The target was a BspA family leucine-rich repeat surface protein from Campylobacter lanienae.

Target sequence: MEYFFPIKLYAPQSKDELKGLIYDEDIYLGDIDTSAITDMSWLFYRSWRKDFSGIESWDVSSVTDMSEMFAVCRNFNQPLNSWNVSSVVNMSWMFYNCENFNQPLNNWDVSNVTKMSGIFDDCKINDENKPKFTNMYDLMEKDDDEIPF

Starting minibinder: MFDFEFSKENFEEEYEEAVEIFVESVRENHPEFAEKAEEAGDYLREVAEEYPDDPDAQMDAVKKVSNEATNAGLSKPYHPLFHQLLDAIEDLR

Computed backbone of the complex, before any changes:
Amino acid sequence: MEYFFPIKLYAPQSKDELKGLIYDEDIYLGDIDTSAITDMSWLFYRSWRKDFSGIESWDVSSVTDMSEMFAVCRNFNQPLNSWNVSSVVNMSWMFYNCENFNQPLNNWDVSNVTKMSGIFDDCKINDENKPKFTNMYDLMEKDDDEIPF
Amino acid sequence: MFDFEFSKENFEEEYEEAVEIFVESVRENHPEFAEKAEEAGDYLREVAEEYPDDPDAQMDAVKKVSNEATNAGLSKPYHPLFHQLLDAIEDLR
């Protein structure tokens, strides 16, 4: 049986093009083909967007950097469990200060993530919903906070 | 601790002081990154001087420096500073 693939209206080829599309809140996020994007760091930083529907359909399989992607997105609470994040290396502060975010991320393949400092700081996500990280770097950051101030 | 109080009147002076404190902190506590910290500080100053009325350009510069700090393993000590700078720039709009 042949699948009918959703038609994507936009195919940004750079982070700047993607940022321009996202800035327009009248654009449905599900209309954006993100498959060419490798850097999504800071993408929705402090976004006041009220409707994130369609973002779950994004192809993020080529993304390596999601640091701060939803930092300070106080309204963000969209399911992302279907995302293929297996290429991501950096998730530091990704959901920092996402007060309302509590969606399952436990299916995420985070085996390539090496930077996850503060990923859920000031975020109320339940522990059972968190990705299953390789704990060495988590433990090191918790134990290695010896930088003097 | 990074504890700055930005206002529209003192923004340029406080921003310059914050950048200098960041660079000096890296030079003092992480000397293997001293040269990169100097380059980052110069970059932040340059963007602020060249684009004083463009908060998007200034925020992009801070975000780039924050990403470099994360890649160096320095995210935790300096993350609060970078977010203070981003908040201050946003408040200029």
């Amino acid at each position: 049986m042949e699948y009918f693939f959703p038609i994507k209206l936009y195919a940004p080829q750079s982070k700047d093009e993607l940022k321009g599309l996202i800035y327009d809140e009248d654009i449905y996020l599900g209309d954006i083909d993100t498959s060419a994007i490798t850097d999504m760091s800071w993408l929705f930083y402090r976004s006041w967007r009220k409707d994130f529907s369609g973002i779950e359909s994004w192809d993020v399989s080529s993304v390596t950097d999601m640091s701060e992607m939803f930092a300070v997105c106080r309204n963000f609470n969209q399911p992302l469990n279907s995302w293929n994040v297996s290429s991501v290396v950096n998730m530091s502060w990704m959901f920092y200060n996402c007060e309302n975010f509590n969606q399952p991320l436990n299916n995420w393949d985070v085996s390539n993530v090496t930077k996850m400092s503060g990923i859920f700081d000031d975020c109320k996500i339940n522990d059972e919903n968190k990705p299953k990280f390789t704990n060495m770097y988590d433990l090191m950051e918790k134990d290695d906070d010896e930088i003097p101030f | 601790m990074f504890d700055f109080e930005f206002s529209k009147e003192n923004f340029e002076e406080e921003y310059e002081e914050a950048v200098e404190i960041f660079v000096e902190s890296v030079r003092e506590n992480h000397p293997e990154f001293a040269e990169k910290a100097e380059e980052a500080g110069d970059y932040l100053r340059e963007v602020a001087e060249e684009y004083p009325d463009d908060p998007d350009a200034q925020m992009d510069a801070v975000k780039k420096v924050s990403n470099e700090a994360t890649n160096a393993g320095l995210s935790k000590p300096y993350h609060p500073l970078f977010h203070q700078l981003l908040d201050a720039i946003e408040d200029l709009r």

All the structures and binding outcomes here came from prediction, and none was measured.

The first mutant was S66G+H79L+D87E, and one would expect it to bind far more weakly than the starting design, our initial reference. In that design, Ser66 on helix 3 packed against the target's Trp42. On helix 4, His79 hydrogen-bonded to the target's Glu68 and lay against Trp93 and Tyr96, while Asp87 formed a salt bridge with the target's Arg46. The mutant had no reliable bound pose, and no single mutation could be blamed.

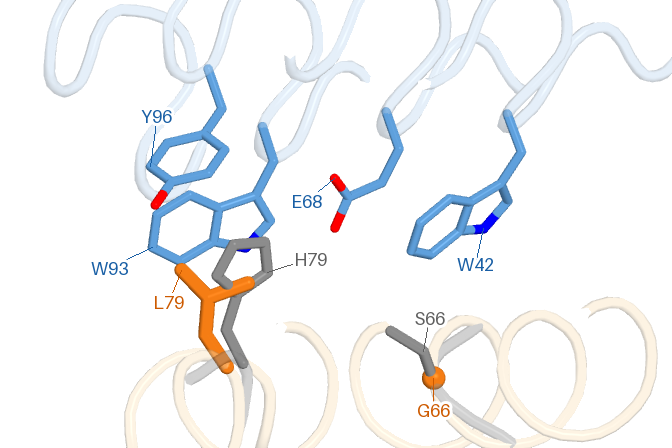
H79L and S66G overlaid on the earlier pose near Trp42, Glu68, Trp93 and Tyr96, with old side chains gray, new ones orange and target residues blue. Dashes in these pictures mark polar contacts in a single prediction; some don't hold up in repeat predictions, and the text doesn't count them.

M1G+K63Q, by prediction, made the binder more potent at binding, and it became the reference. Position 1 had no steady target contact either way. On helix 3, Lys63 had rested against the target's Trp42 and Tyr45, whereas the neutral Gln63 kept only Trp42. The contacts did not explain the gain.

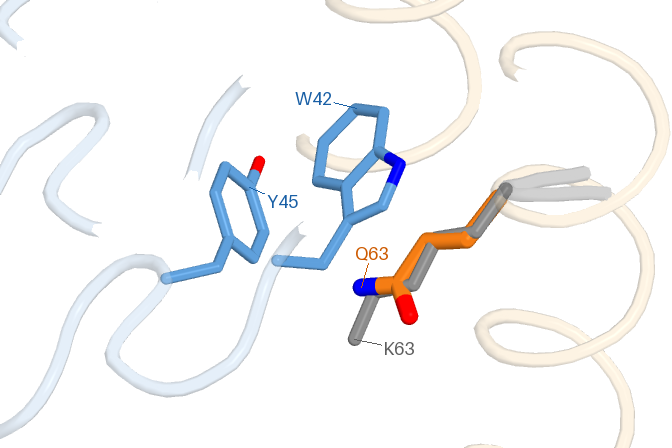
K63Q beside the target's Trp42 and Tyr45.

Here was the deal with S66I+H79N: its modelled binding was far worse, with no convincing pose. Branched isoleucine may have crowded the target's Trp42, and asparagine lacked the ring that His79 had set against the target's Trp93 and Tyr96.

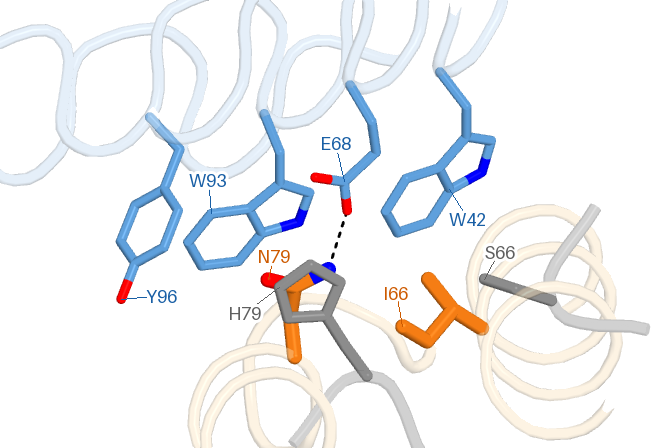
H79N and S66I with the target's Trp42, Glu68, Trp93 and Tyr96.

One would expect H83K+L86R to bind much more weakly than the reference. Both positions lay on helix 4 and had packed against the target's Trp42 and Tyr45, with His83 also touching Tyr96 and hydrogen-bonding to Glu68. No dependable pose emerged, perhaps because long, charged side chains fitted this aromatic surface poorly.

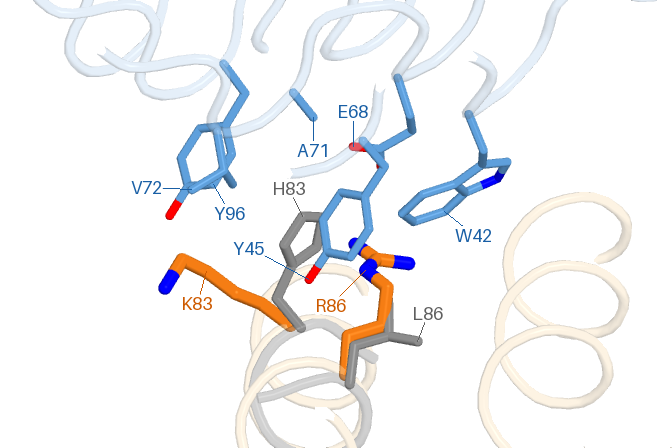
H83K and L86R overlaid on the earlier pose near the target's Trp42, Tyr45, Glu68 and Tyr96.

Q63E+D87N was predicted to leave the binder far less potent, and the model could not place it with confidence. It put a negative charge where Gln63 had met the target's Trp42 and removed the charge that paired with the target's Arg46. Either could have been costly.

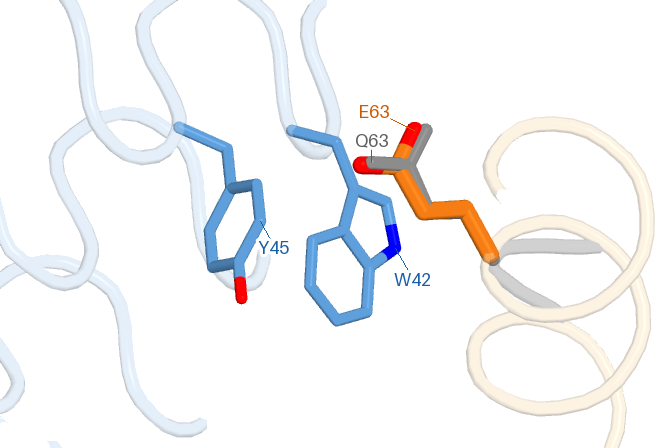
Q63E overlaid on the earlier pose beside the target's Trp42 and Tyr45.

As for N67A+S75R, the computed verdict was much worse binding. Asn67 on helix 3 had hydrogen-bonded to the target's Ser41 and Trp42, and Ser75, in the loop before helix 4, to the target's Trp93. Alanine had no side-chain group for such bonds, and arginine was far bulkier than serine. The pose became uncertain.

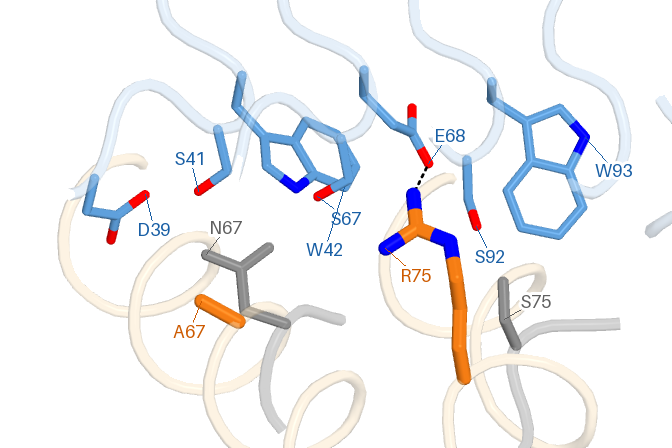
S75R and N67A near the target's Ser41, Trp42 and Trp93.

We would expect S75A+D87S+E90S to bind far less tightly. It removed the hydroxyl of Ser75, near the target's Trp93, and shortened both helix 4 acids that met the target's Arg46, Asp87 by a salt bridge and Glu90 by packing. With no trustworthy pose, these losses could not be weighed separately.

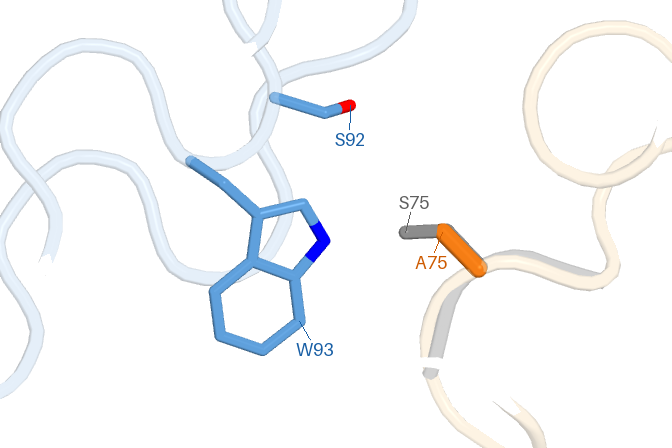
S75A overlaid on the earlier pose beside the target's Ser92 and Trp93.

M59E+N67S raised the binder's predicted potency, and both helix 3 mutations were carried into the new reference. Glu59 packed against the target's Tyr45, as methionine had. Ser67 kept the hydrogen bond to the target's Trp42 and gave up the one to Ser41. That second bond was evidently dispensable, though the contacts offered no clear reason for the improvement.

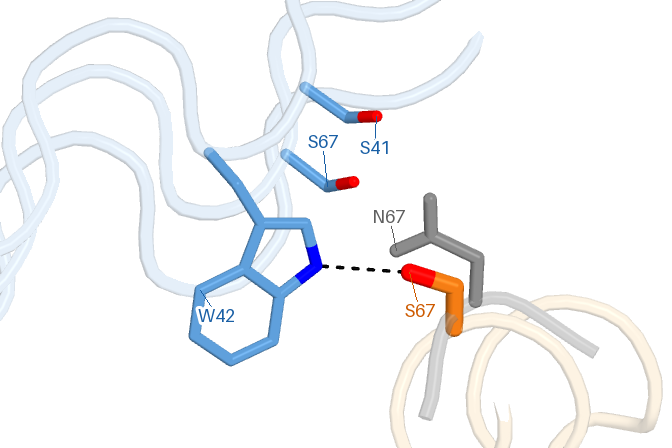
N67S near the target's Ser41 and Trp42.

The story with E32T+S75K was far worse binding in the model. Loop position 32 stayed out of steady contact. Lys75 traded serine's hydrogen bond to the target's Trp93 for a salt bridge with Glu141, the pose shifted, and the binder's Asn71 gained a hydrogen bond to the target's Asn90. The new pairings apparently could not make up for the original fit.

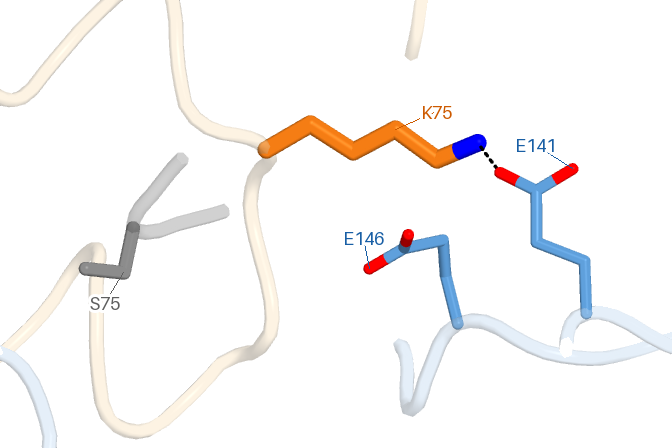
S75K near the target's Glu141 and Glu146, with the old binder overlaid on the new pose.

One would expect H30R+D60I to bind about as tightly as the reference, which was kept. Loop position 30 had no lasting contact before or after. Asp60 on helix 3 had formed a salt bridge with the target's Lys19 in the starting design, but by now only grazed it, and isoleucine made no steady contact. The pose moved, yet neither position seemed to contribute much.

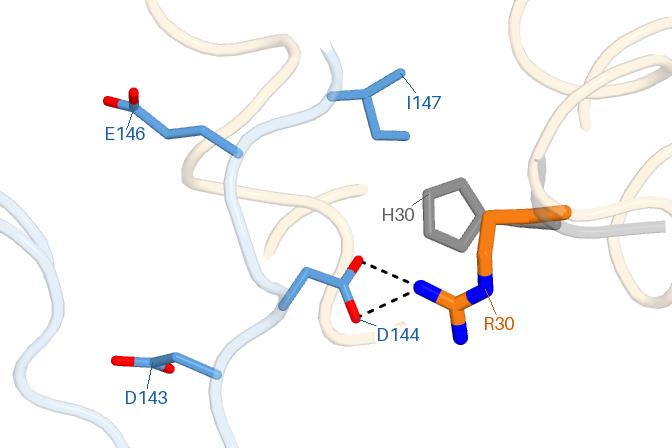
H30R with the target's Asp143, Asp144, Glu146 and Ile147.

G73R+H79N rendered the binder much less potent in the prediction. Gly73, in the loop before helix 4, had made a backbone-to-backbone hydrogen bond with the target's Asp144. Arg73 instead bonded to the backbone of the target's Thr114 and lay against Lys115, bringing like charges together. Asn79 still touched the target's Trp93 but lost Glu68 and Tyr96. Both mutations plausibly hurt.

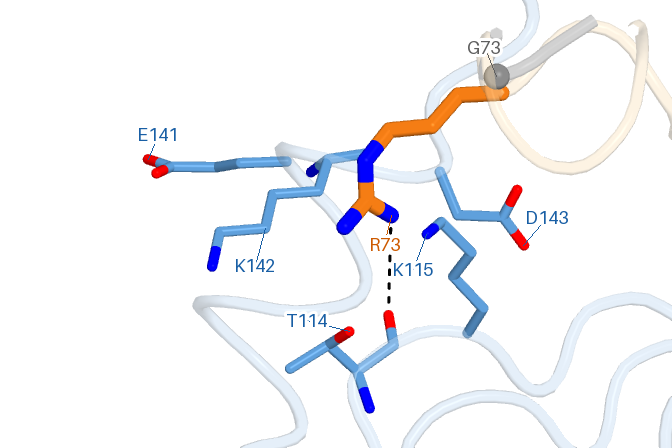
G73R near the target's Thr114 and Lys115.

Here was how Q63Y+G73N came out: far worse predicted binding. Tyr63 still packed against the target's Trp42, while Asn73 exchanged the backbone bond to the target's Asp144 for a hydrogen bond to Lys115. The binder shifted, and its Ser67 lost the bond to Trp42. Added bulk at either site may have displaced it.

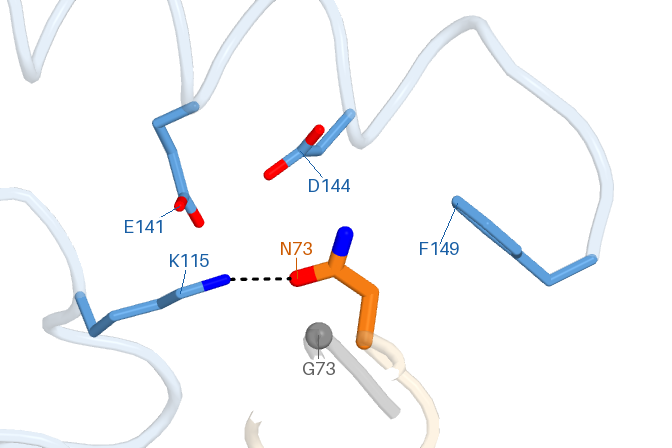
G73N near the target's Lys115 and Asp144.

One would expect G73E+D87N to bind more weakly than the reference. Glu73 lost the backbone bond to the target's Asp144 and, despite its complementary charge, only brushed Lys115. Asn87 still reached the target's Arg46, but through a hydrogen bond in place of the salt bridge, and the pose shifted. Asn87 could therefore hold a contact, though probably a weaker one.

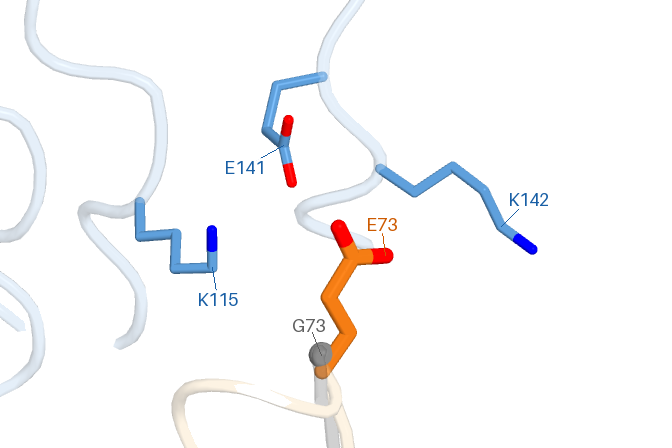
G73E near the target's Lys115, Glu141 and Lys142.

E32D+G73S+K76R made the binder more potent by prediction, and this mutant became the reference. Asp32 had no steady contact, and Ser73 gave up glycine's backbone bond, just skimming the target's Lys115 and Asp144. In the same loop, Lys76 had packed against Asp144 and made a backbone hydrogen bond to it. Arg76 kept both, added salt bridges to the target's Asp121 and Glu146, and packed against Trp93, as Ser75 now did too. Arginine's broad, flat, charged tip seemed well suited to acids beside an aromatic ring.

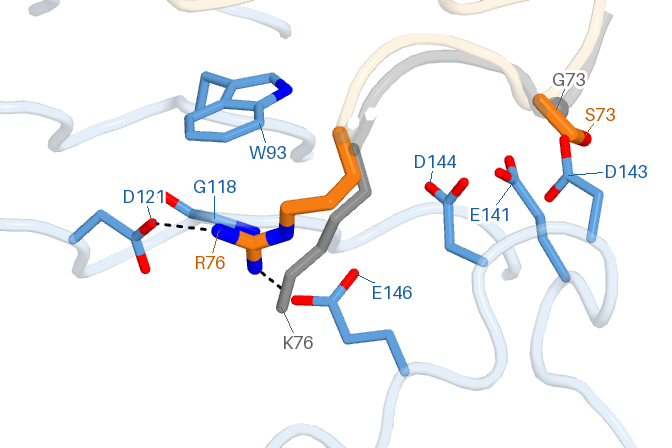
K76R and G73S among the target's Trp93, Asp121, Asp144 and Glu146.

So what about D32E+S73G? Its modelled binding was about the same, and the reference stood. Glu32 had no steady contact, Gly73 grazed the target's Lys115, and Ser75 stopped packing against the target's Trp93. Because this mutant undid two of the three preceding mutations at no clear cost, it pointed to K76R as the source of that gain.

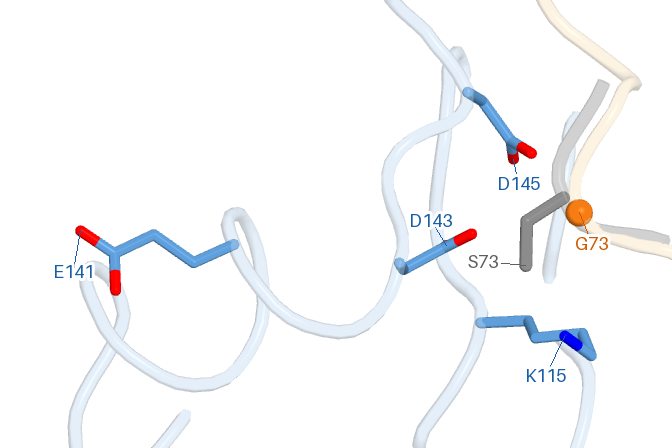
S73G near the target's Lys115 and Asp143.

One would expect S73Y+H79M to bind far more weakly. Tyr73 made only glancing contact with the target's Asp144. Met79 packed against the target's Glu68 and Trp93, but lost histidine's hydrogen bond and its contact with Tyr96. As the pose shifted, the binder's Glu59 left the target's Tyr45 and its Ser75 left Trp93, although its Asn71 bonded to the target's Asn90. Packing alone apparently did not replace histidine, but the bulky tyrosine may have shared the blame.

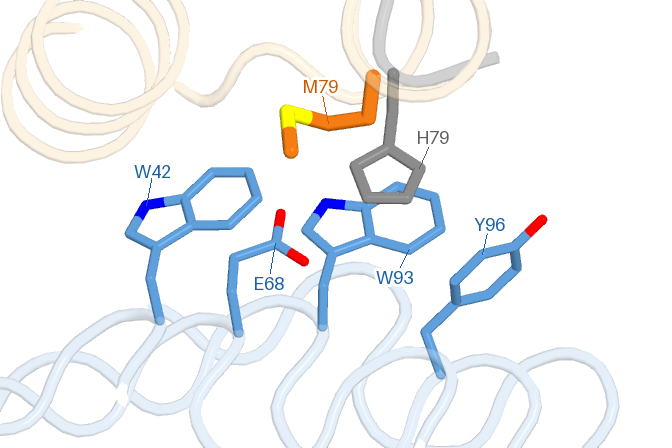
H79M with the target's Trp42, Glu68, Trp93 and Tyr96.

The best design overall was thus the reference established by E32D+G73S+K76R, which carried M1G+E32D+M59E+K63Q+N67S+G73S+K76R relative to the start. It was predicted to bind far better than the starting design, with a confidently modelled interface.

Final sequence: GFDFEFSKENFEEEYEEAVEIFVESVRENHPDFAEKAEEAGDYLREVAEEYPDDPDAQEDAVQKVSSEATNASLSRPYHPLFHQLLDAIEDLR

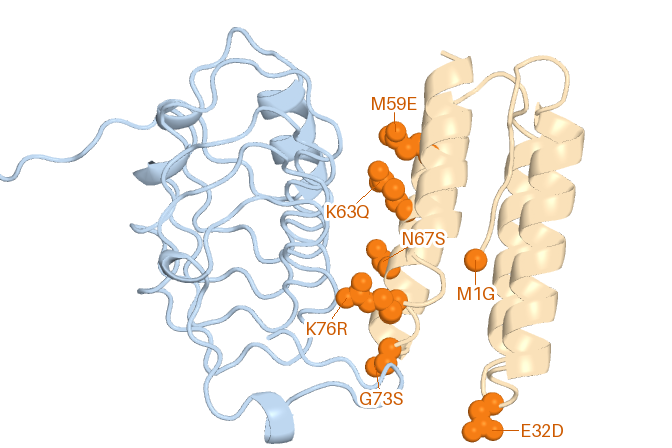
The final complex, with the target pale blue, the binder pale orange and side chains that differ from the start as orange spheres.

What the predictions favored was a binder that covered the target's aromatic loop residues and paired with the charges around them. On helix 4, His79 and His83 combined ring packing with hydrogen bonds to the target's Glu68, Leu86 lay against the target's Trp42 and Tyr45, and the acids Asp87 and Glu90 met the target's Arg46. On helix 3, the modest, neutral Gln63, Ser66 and Ser67 suited the target's Trp42, with Glu59 against Tyr45. The loop did best with glycine or serine at 73, serine at 75 to bond with the target's Trp93, and arginine at 76 to reach the target's Asp121 and Glu146.

The predictions argued against replacing either histidine, losing Ser75, altering Asp87, or putting anything larger than serine at 73. Those mutations always came with others, so the individual warnings remained inferences. The best-supported single gain was the arginine at 76.